Nanobody variants against a halobacterial output domain

A phenylalanine on a β-strand, beside a largely hydrophobic helical surface, marked the site examined on the Halobacterial output domain-containing protein from Halobacteria. The binder was a 126-residue nanobody (VHH). All structures and effects on binding were computed, and none was tested by experiment.

Target sequence: MSQIQTVETESRSVSQAVIDAVAAVEGTPPTELTPPLYDVVDPEALENVFAGKASLGKVVFNYNSYEVSVEADGHVAVEDHAR

Starting nanobody: QVQLVESGGGLVQAGGSLRLSCAASGRLPSIPPMGWYRQAPGKQRELVAAITSNGVTAYGDFVKGRFTISRGNAKNTVYLQMNSLSVEDTAVYYCAAGARASGHISALAEENMDYWGQGTQVTVSS

The predicted pose of the binder on its target:
Amino acid sequence: MSQIQTVETESRSVSQAVIDAVAAVEGTPPTELTPPLYDVVDPEALENVFAGKASLGKVVFNYNSYEVSVEADGHVAVEDHAR
Amino acid sequence: QVQLVESGGGLVQAGGSLRLSCAASGRLPSIPPMGWYRQAPGKQRELVAAITSNGVTAYGDFVKGRFTISRGNAKNTVYLQMNSLSVEDTAVYYCAAGARASGHISALAEENMDYWGQGTQVTVSS
């Protein structure tokens, strides 16, 4: 059964929004997520890909069994692919 | 030498679908960064979709969920599934690949793509 979580980045970094969204789907505290995000994707590059640019609309990557998408409008979605 | 061979282009009615394929051969890493760019007459070439060596994908803002890039079982092959096509999608679609393996999103930038195919025409009729 797929779960979709959407988190906005307005008051937090993209990296923190990703962590919060994955933790919500997994049902665990954000501090207990493994592996750390930077083992999966470069957090600085993720933060910078949308800075000052309007042409890139979406970035997608896998974190454990989850598919994470980050959109230029500040939405982060997490979908659990179950395994 | 490196060759990129695109296929799958053609004529399709608005609302239809196409699947583009690109196979890379020659002196490349086993899992190169690869992607698709498009250029319509009189417009600048723009990113459609691209994928890094470790599977991070990026999409242009006009894609809006309609297109999906995927890497084949042969890791030097990528596909672009194009759904819900409109006349504004009419363009030449180019495959591109980087010369070095990279998981960084920056490797997907047009200026960091080292090799380019000849392009395949996609024409969407109303």
């Amino acid at each position: 059964m797929s779960q979709i979580q959407t988190v906005e980045t307005e008051s937090r970094s993209v990296s923190q929004a990703v962590i919060d969204a994955v933790a919500a789907v997994e049902g665990t505290p954000p501090t207990e997520l493994t592996p750390p995000l930077y083992d999966v994707v470069d957090p600085e590059a993720l933060e910078n890909v949308f800075a000052g640019k309007a042409s890139l609309g979406k970035v997608v990557f896998n974190y454990n069994s989850y598919e994470v998408s980050v959109e230029a409008d500040g939405h982060v979605a997490v979908e659990d692919h179950a395994r | 030498q490196v060759q990129l061979v695109e296929s799958g282009g053609g004529l399709v009615q608005a609302g239809g679908s196409l699947r583009l394929s690109c196979a890379a051969s020659g002196r490349l890493p086993s899992i190169p960064p690869m992607g698709w760019y498009r250029q319509a007459p009189g417009k600048q070439r723009e990113l459609v979709a691209a994928i890094t060596s470790n599977g991070v994908t990026a999409y242009g803002d006009f894609v809006k969920g309609r297109f999906t890039i995927s890497r084949g079982n042969a890791k030097n092959t990528v596909y672009l599934q194009m759904n819900s096509l409109s006349v504004e999608d009419t363009a030449v679609y180019y495959c591109a690949a980087g010369a070095r393996a990279s998981g960084h999103i920056s490797a997907l930038a047009e200026e960091n793509m080292d090799y380019w195919g000849q392009g395949t025409q996609v024409t969407v009729s109303s």

Residues were numbered sequentially along each chain, not by an antibody scheme. In the starting model, binder Thr57, Tyr59 and Asp61 formed backbone hydrogen bonds along the target stretch from Ser55 to Val60, pairing the CDR2 region with the target strand. Binder Leu47 and Ala58 rested on target Leu56, binder Val56 met the phenylalanine, target Phe61, and CDR3 reached the helical surface. Each candidate was made by mutating the baseline, the best nanobody up to that point, and was compared with it.

1. Thr57Ile, Ala58Trp and Tyr59Gln changed CDR2 together. Thr57 had hydrogen-bonded to target Val60, Ala58 had touched target Leu56, and Tyr59 had lain against target Lys58 and Val60. The candidate ranked lower. It had no reliable placement on the target, and the loss could not be assigned to any one mutation.

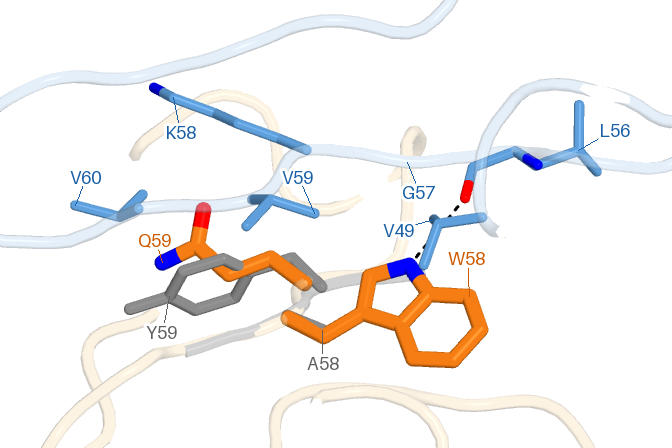
Tyr59Gln and Ala58Trp, with old side chains in gray, new ones in orange, and target residues including Leu56, Lys58 and Val60 in blue. These views use one predicted model apiece and draw its polar contacts as dashes; only those that persist from model to model count as bonds in the text.

2. Val56Tyr, Ala58Asp and Tyr59Leu replaced side chains that had met target Phe61, Leu56, and Lys58 with Val60, respectively. This combination ranked far lower, and its binding geometry was uncertain. A charge beside the target leucine was one plausible cost, though the other mutations could also have contributed.

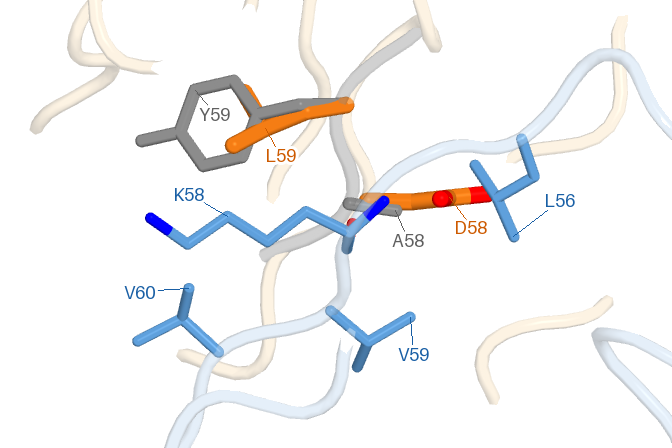
Tyr59Leu and Ala58Asp, laid onto the earlier design's pose, with target Leu56, Lys58, Val59 and Val60.

3. Tyr59Val altered a residue whose backbone had bonded to target Gly57 and Lys58 while its side chain covered target Lys58 and Val60. It ranked lower and gave no dependable model of the complex. Valine generally suits a strand, so the likelier problem was its short reach compared with the aromatic ring.

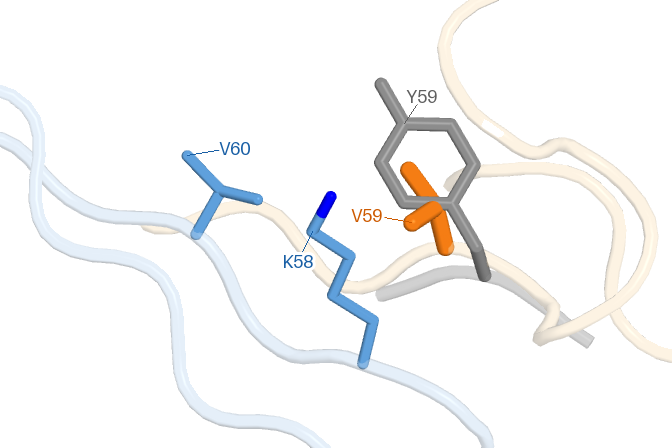
Tyr59Val beside target Lys58 and Val60.

4. His104Gly removed a CDR3 side chain that had only grazed target Asp42. The ranking was essentially unchanged, and the baseline stayed. Glycine made no lasting contact, which suggested that the histidine had contributed little in this setting.

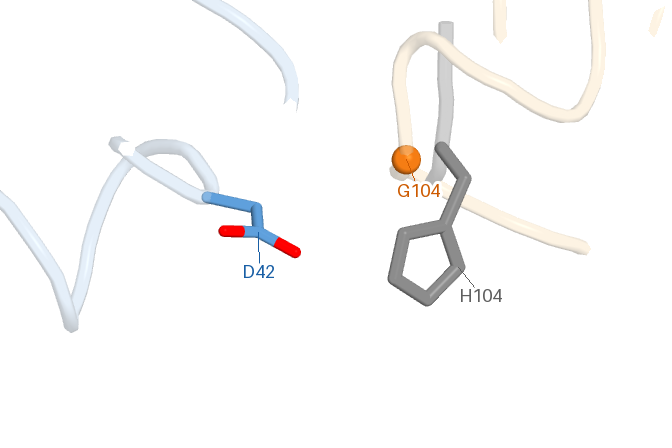
His104Gly near target Asp42.

5. Tyr59Asn put a small amide in place of the ring that had rested on target Lys58 and Val60. The result ranked far lower, with no trustworthy pose. Asparagine offers less nonpolar surface than valine and favors strands less, which may explain why it cost more.

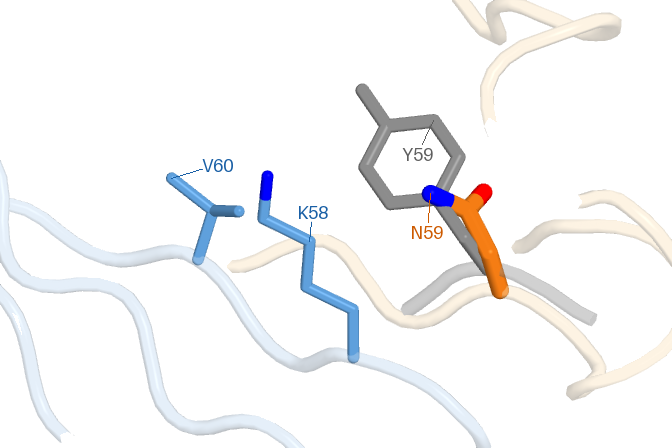
Tyr59Asn with target Lys58 and Val60.

6. Ala58Trp, now alone, exchanged the methyl group against target Leu56 for an indole. It ranked far below the baseline, and the nanobody could not be placed with confidence. The rigid double ring probably needed more room than the paired strands allowed. Candidate 1 had carried the same mutation with a smaller penalty, so the effects did not simply add.

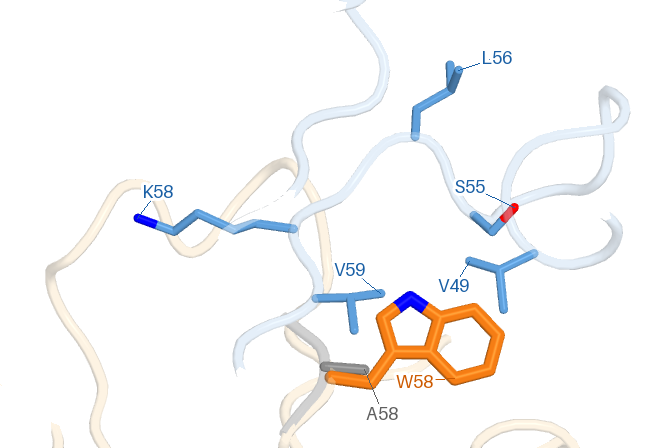
Ala58Trp among target Val49, Ser55, Leu56, Lys58 and Val59.

7. Asn54Val changed a CDR2 residue in only glancing contact with target Val40. The candidate ranked lower and lacked a well-defined pose. So faint a contact did not explain the result. Asparagine can adopt turn conformations that valine resists, so the cost may have arisen within the binder's loop.

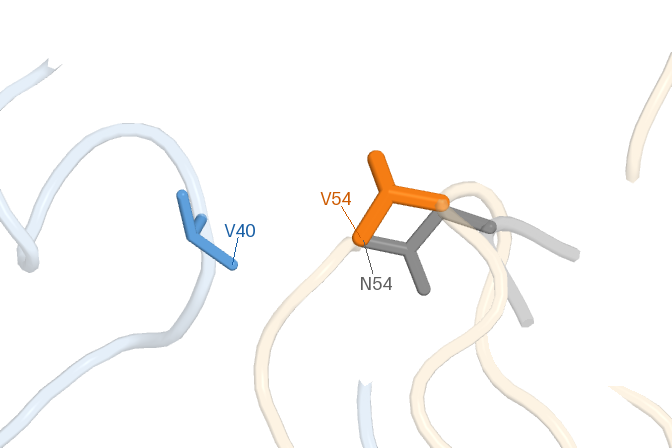
Asn54Val near target Val40.

8. Ala58Tyr, Tyr59Glu and His104Thr spanned CDR2 and CDR3. The alanine had met target Leu56, the tyrosine had covered target Lys58 and Val60, and the histidine had brushed target Asp42. Together they ranked far lower, leaving the new contacts unresolved. Crowding at binder position 58 and loss of the ring at 59 were both plausible causes, given the single mutations.

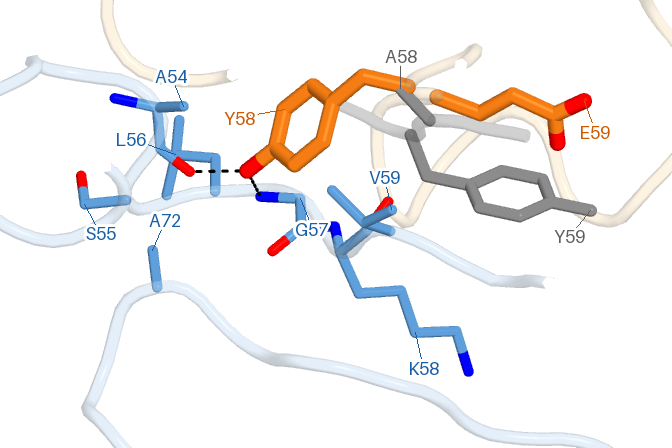
Ala58Tyr and Tyr59Glu with target Ala54 through Val59 and Ala72.

9. Asn54Val and Tyr59Leu were combined with Ile105Thr. Asn54 had skimmed target Val40, Tyr59 had lain along the target strand, and Ile105 had pressed against target Leu46 and Val49. The candidate ranked far lower, and no credible arrangement emerged. Asn54Val had been unfavorable alone, and the other mutations may have weakened packing on both strand and helix.

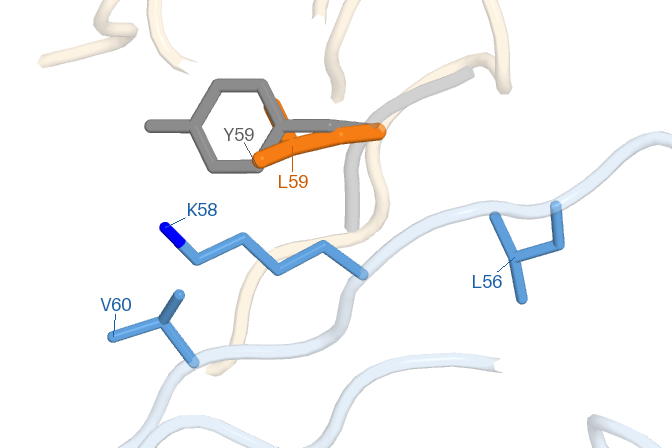
Tyr59Leu, superimposed on the earlier design's pose, with target Leu56, Lys58 and Val60.

10. Thr57Met replaced a residue that had bonded to the backbone of target Val60 through both its main chain and its hydroxyl. This candidate ranked higher and became the baseline. Methionine kept the main-chain bond and laid its side chain against target Val60, while binder Ile105 lost contact with target Leu46. Flexible nonpolar cover for the valine was apparently worth more than the hydroxyl's bond.

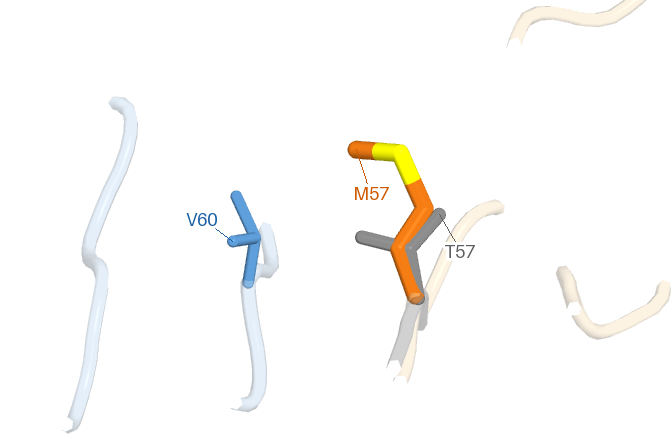
Thr57Met beside target Val60.

11. Gly55Ile added a side chain where the binder had lightly touched target Val60 and Phe61. It ranked about level with the baseline and was not kept. Isoleucine made only marginal contact with those residues and target Asn62, so its extra surface seemed to go largely unused.

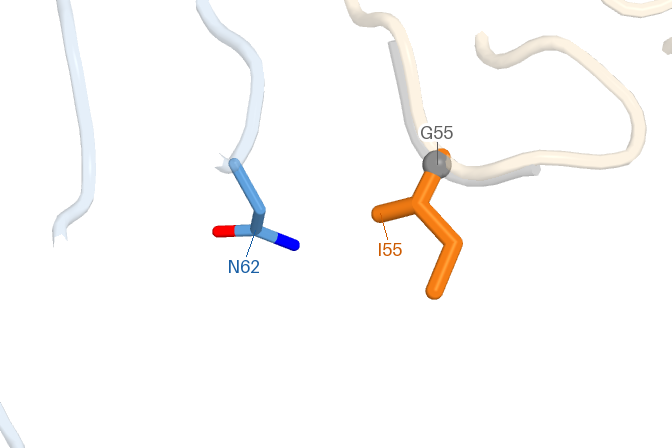
Gly55Ile near target Asn62.

12. His104Tyr exchanged a histidine that, in this baseline, had hydrogen-bonded to target Asp42. The ranking held roughly steady, and histidine was retained. Tyrosine leaned against the aspartate without that bond, consistent with a tolerant position where glycine had also made little difference.

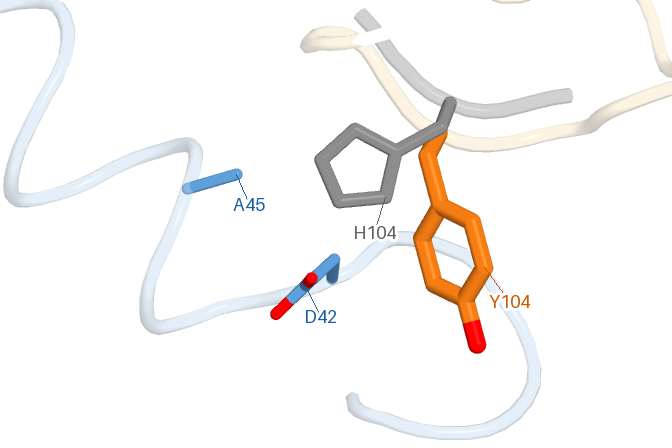
His104Tyr with target Asp42 and Ala45.

13. Ser106Tyr enlarged a CDR3 residue that had made no consistent contact with the target. It ranked higher and was carried forward alongside Met57. The tyrosine settled on target Ala45 and Val49, and binder Ile105 regained target Leu46. The ring probably helped by covering small nonpolar side chains a helical turn apart that serine had not reached.

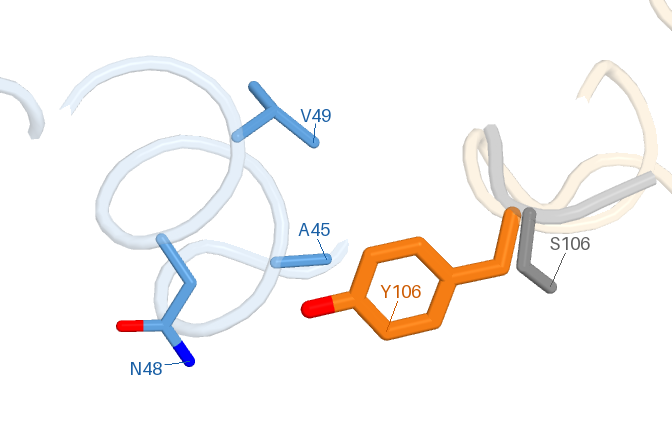
Ser106Tyr with target Ala45, Asn48 and Val49.

14. Met57Phe substituted an aromatic ring for the methionine that had both bonded to and covered target Val60. The candidate ranked far lower. Phenylalanine preserved those interactions, but binder Tyr59 lost its packing against target Val60, and binder Tyr106 came away from target Val49. The stiffer, wider side chain may have displaced its neighbor and shifted the interface.

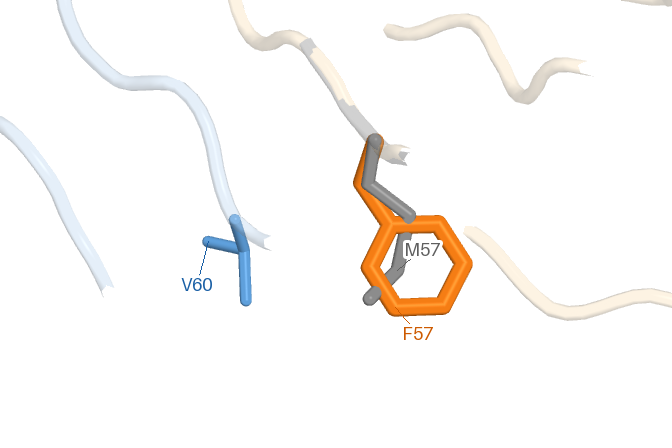
Met57Phe beside target Val60.

15. Val56Gln lengthened the side chain that had sat against target Phe61 and made it polar. It ranked far below the baseline. Glutamine still met the phenylalanine and added a hydrogen bond to the backbone of target Val40. However, binder His104 lost its contacts with target Asp42, and binder Ile105 traded target Leu46 for Val59. The new bond probably failed to repay the cost of placing an amide in nonpolar surroundings and disturbing CDR3.

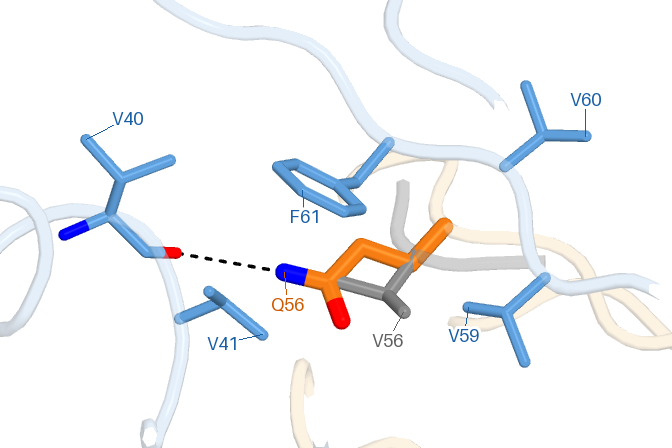
Val56Gln among target Val40, Val41, Val59, Val60 and Phe61.

16. Ala58Leu extended the small side chain next to target Leu56. The candidate ranked higher, and Leu58 joined Met57 and Tyr106 in the baseline. Leucine reached target Val59, while framework Leu47 of the binder resumed contact with target Leu56. Contacts between binder Ile105 and target Leu46, and between binder Tyr106 and target Val49, were lost. Leucine likely filled space left by alanine without the crowding expected of tryptophan.

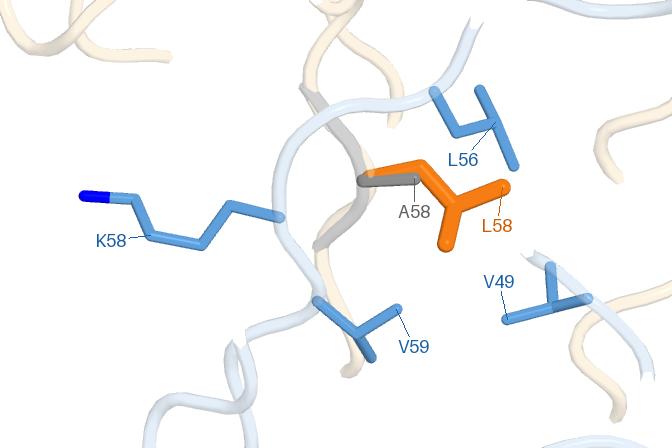
Ala58Leu among target Val49, Leu56, Lys58 and Val59.

17. His104Ser, Ile105Pro and Ala109Leu changed CDR3 together. His104 had bonded to and rested on target Asp42, Ile105 had by now been touching target Val41 and Ala45, and Ala109 had lacked a stable partner. The set ranked higher and was adopted. Ser104 only grazed target Asp42, Pro105 lay on target Ala45 and Val49, and Leu109 met target Lys53. Binder Tyr106 gained packing and a hydrogen bond with target Glu44, binder Val56 reached target Val41, and binder Leu58 left target Val59. The loop may have fitted the helix better, but no mutation could be credited individually.

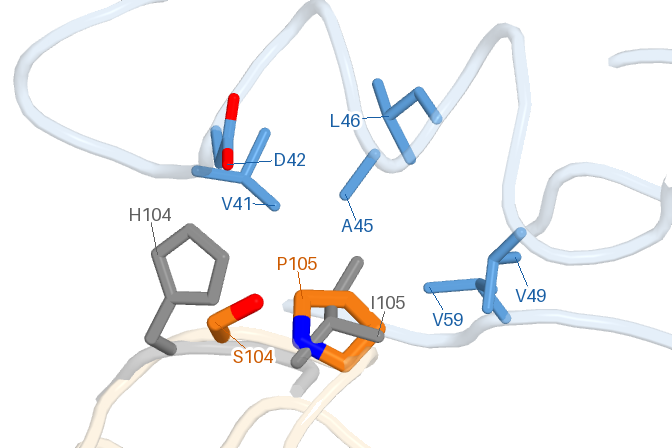
Ile105Pro and His104Ser with target residues including Val41, Asp42, Ala45 and Val49.

18. Leu58Asp placed a carboxylate where leucine, in this baseline, had been in contact with target Leu56. It ranked far lower and yielded no reliable complex. Aspartate branches much as leucine does, so the likely penalty was stripping water from a charge in a hydrophobic space.

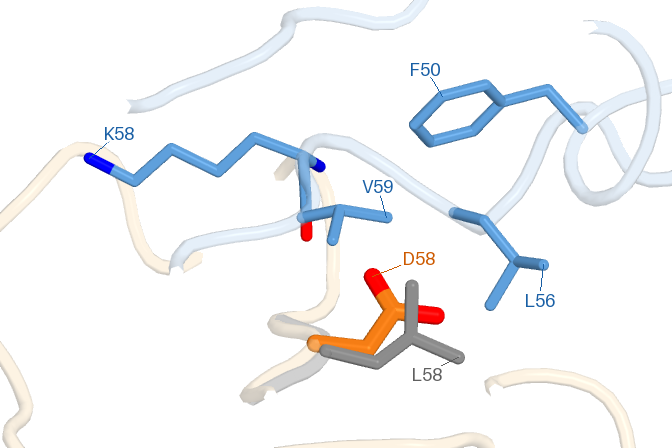
Leu58Asp, overlaid on the earlier design's pose, with target Phe50, Leu56, Lys58 and Val59.

The best design overall was candidate 17, carrying Thr57Met, Ala58Leu, His104Ser, Ile105Pro, Ser106Tyr and Ala109Leu. It ranked far higher than the starting nanobody, and its interface was predicted with confidence.

Final nanobody: QVQLVESGGGLVQAGGSLRLSCAASGRLPSIPPMGWYRQAPGKQRELVAAITSNGVMLYGDFVKGRFTISRGNAKNTVYLQMNSLSVEDTAVYYCAAGARASGSPYALLEENMDYWGQGTQVTVSS

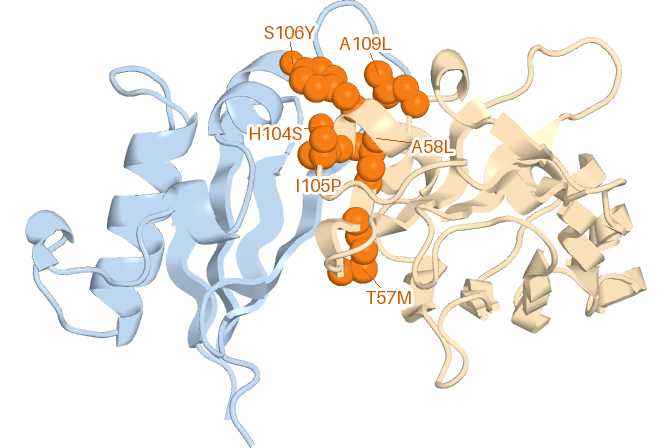
The whole final complex, with the target in pale blue, the binder in pale orange, and side chains that differ from the start as orange spheres.

The predictions favored a binder that paired with the target strand and covered it with nonpolar side chains of the appropriate size. The backbones of binder positions 57, 59 and 61 carried the pairing, with target Val60, Gly57 and Lys58, and Ser55, respectively. The preferred binder side chains were valine at 56 against target Val41 and Phe61, flexible methionine at 57 over target Val60, and tyrosine at 59 across target Lys58 and Val60. Binder position 58 did best with a medium aliphatic residue, leucine, which shared target Leu56 with binder Leu47.

On the helical side, the models favored binder Tyr106 over target Glu44, Ala45 and Val49. Binder Pro105 on the helix and Leu109 against target Lys53 were supported only as a set with Ser104, and binder Glu111 formed a salt bridge with the same lysine. Binder positions 55 and 104 tolerated the single mutations tried without benefiting from them. The predictions argued against giving the binder valine at 54, glutamine at 56, phenylalanine at 57, a bulky aromatic or a negative charge at 58, or a smaller, nonaromatic residue at 59.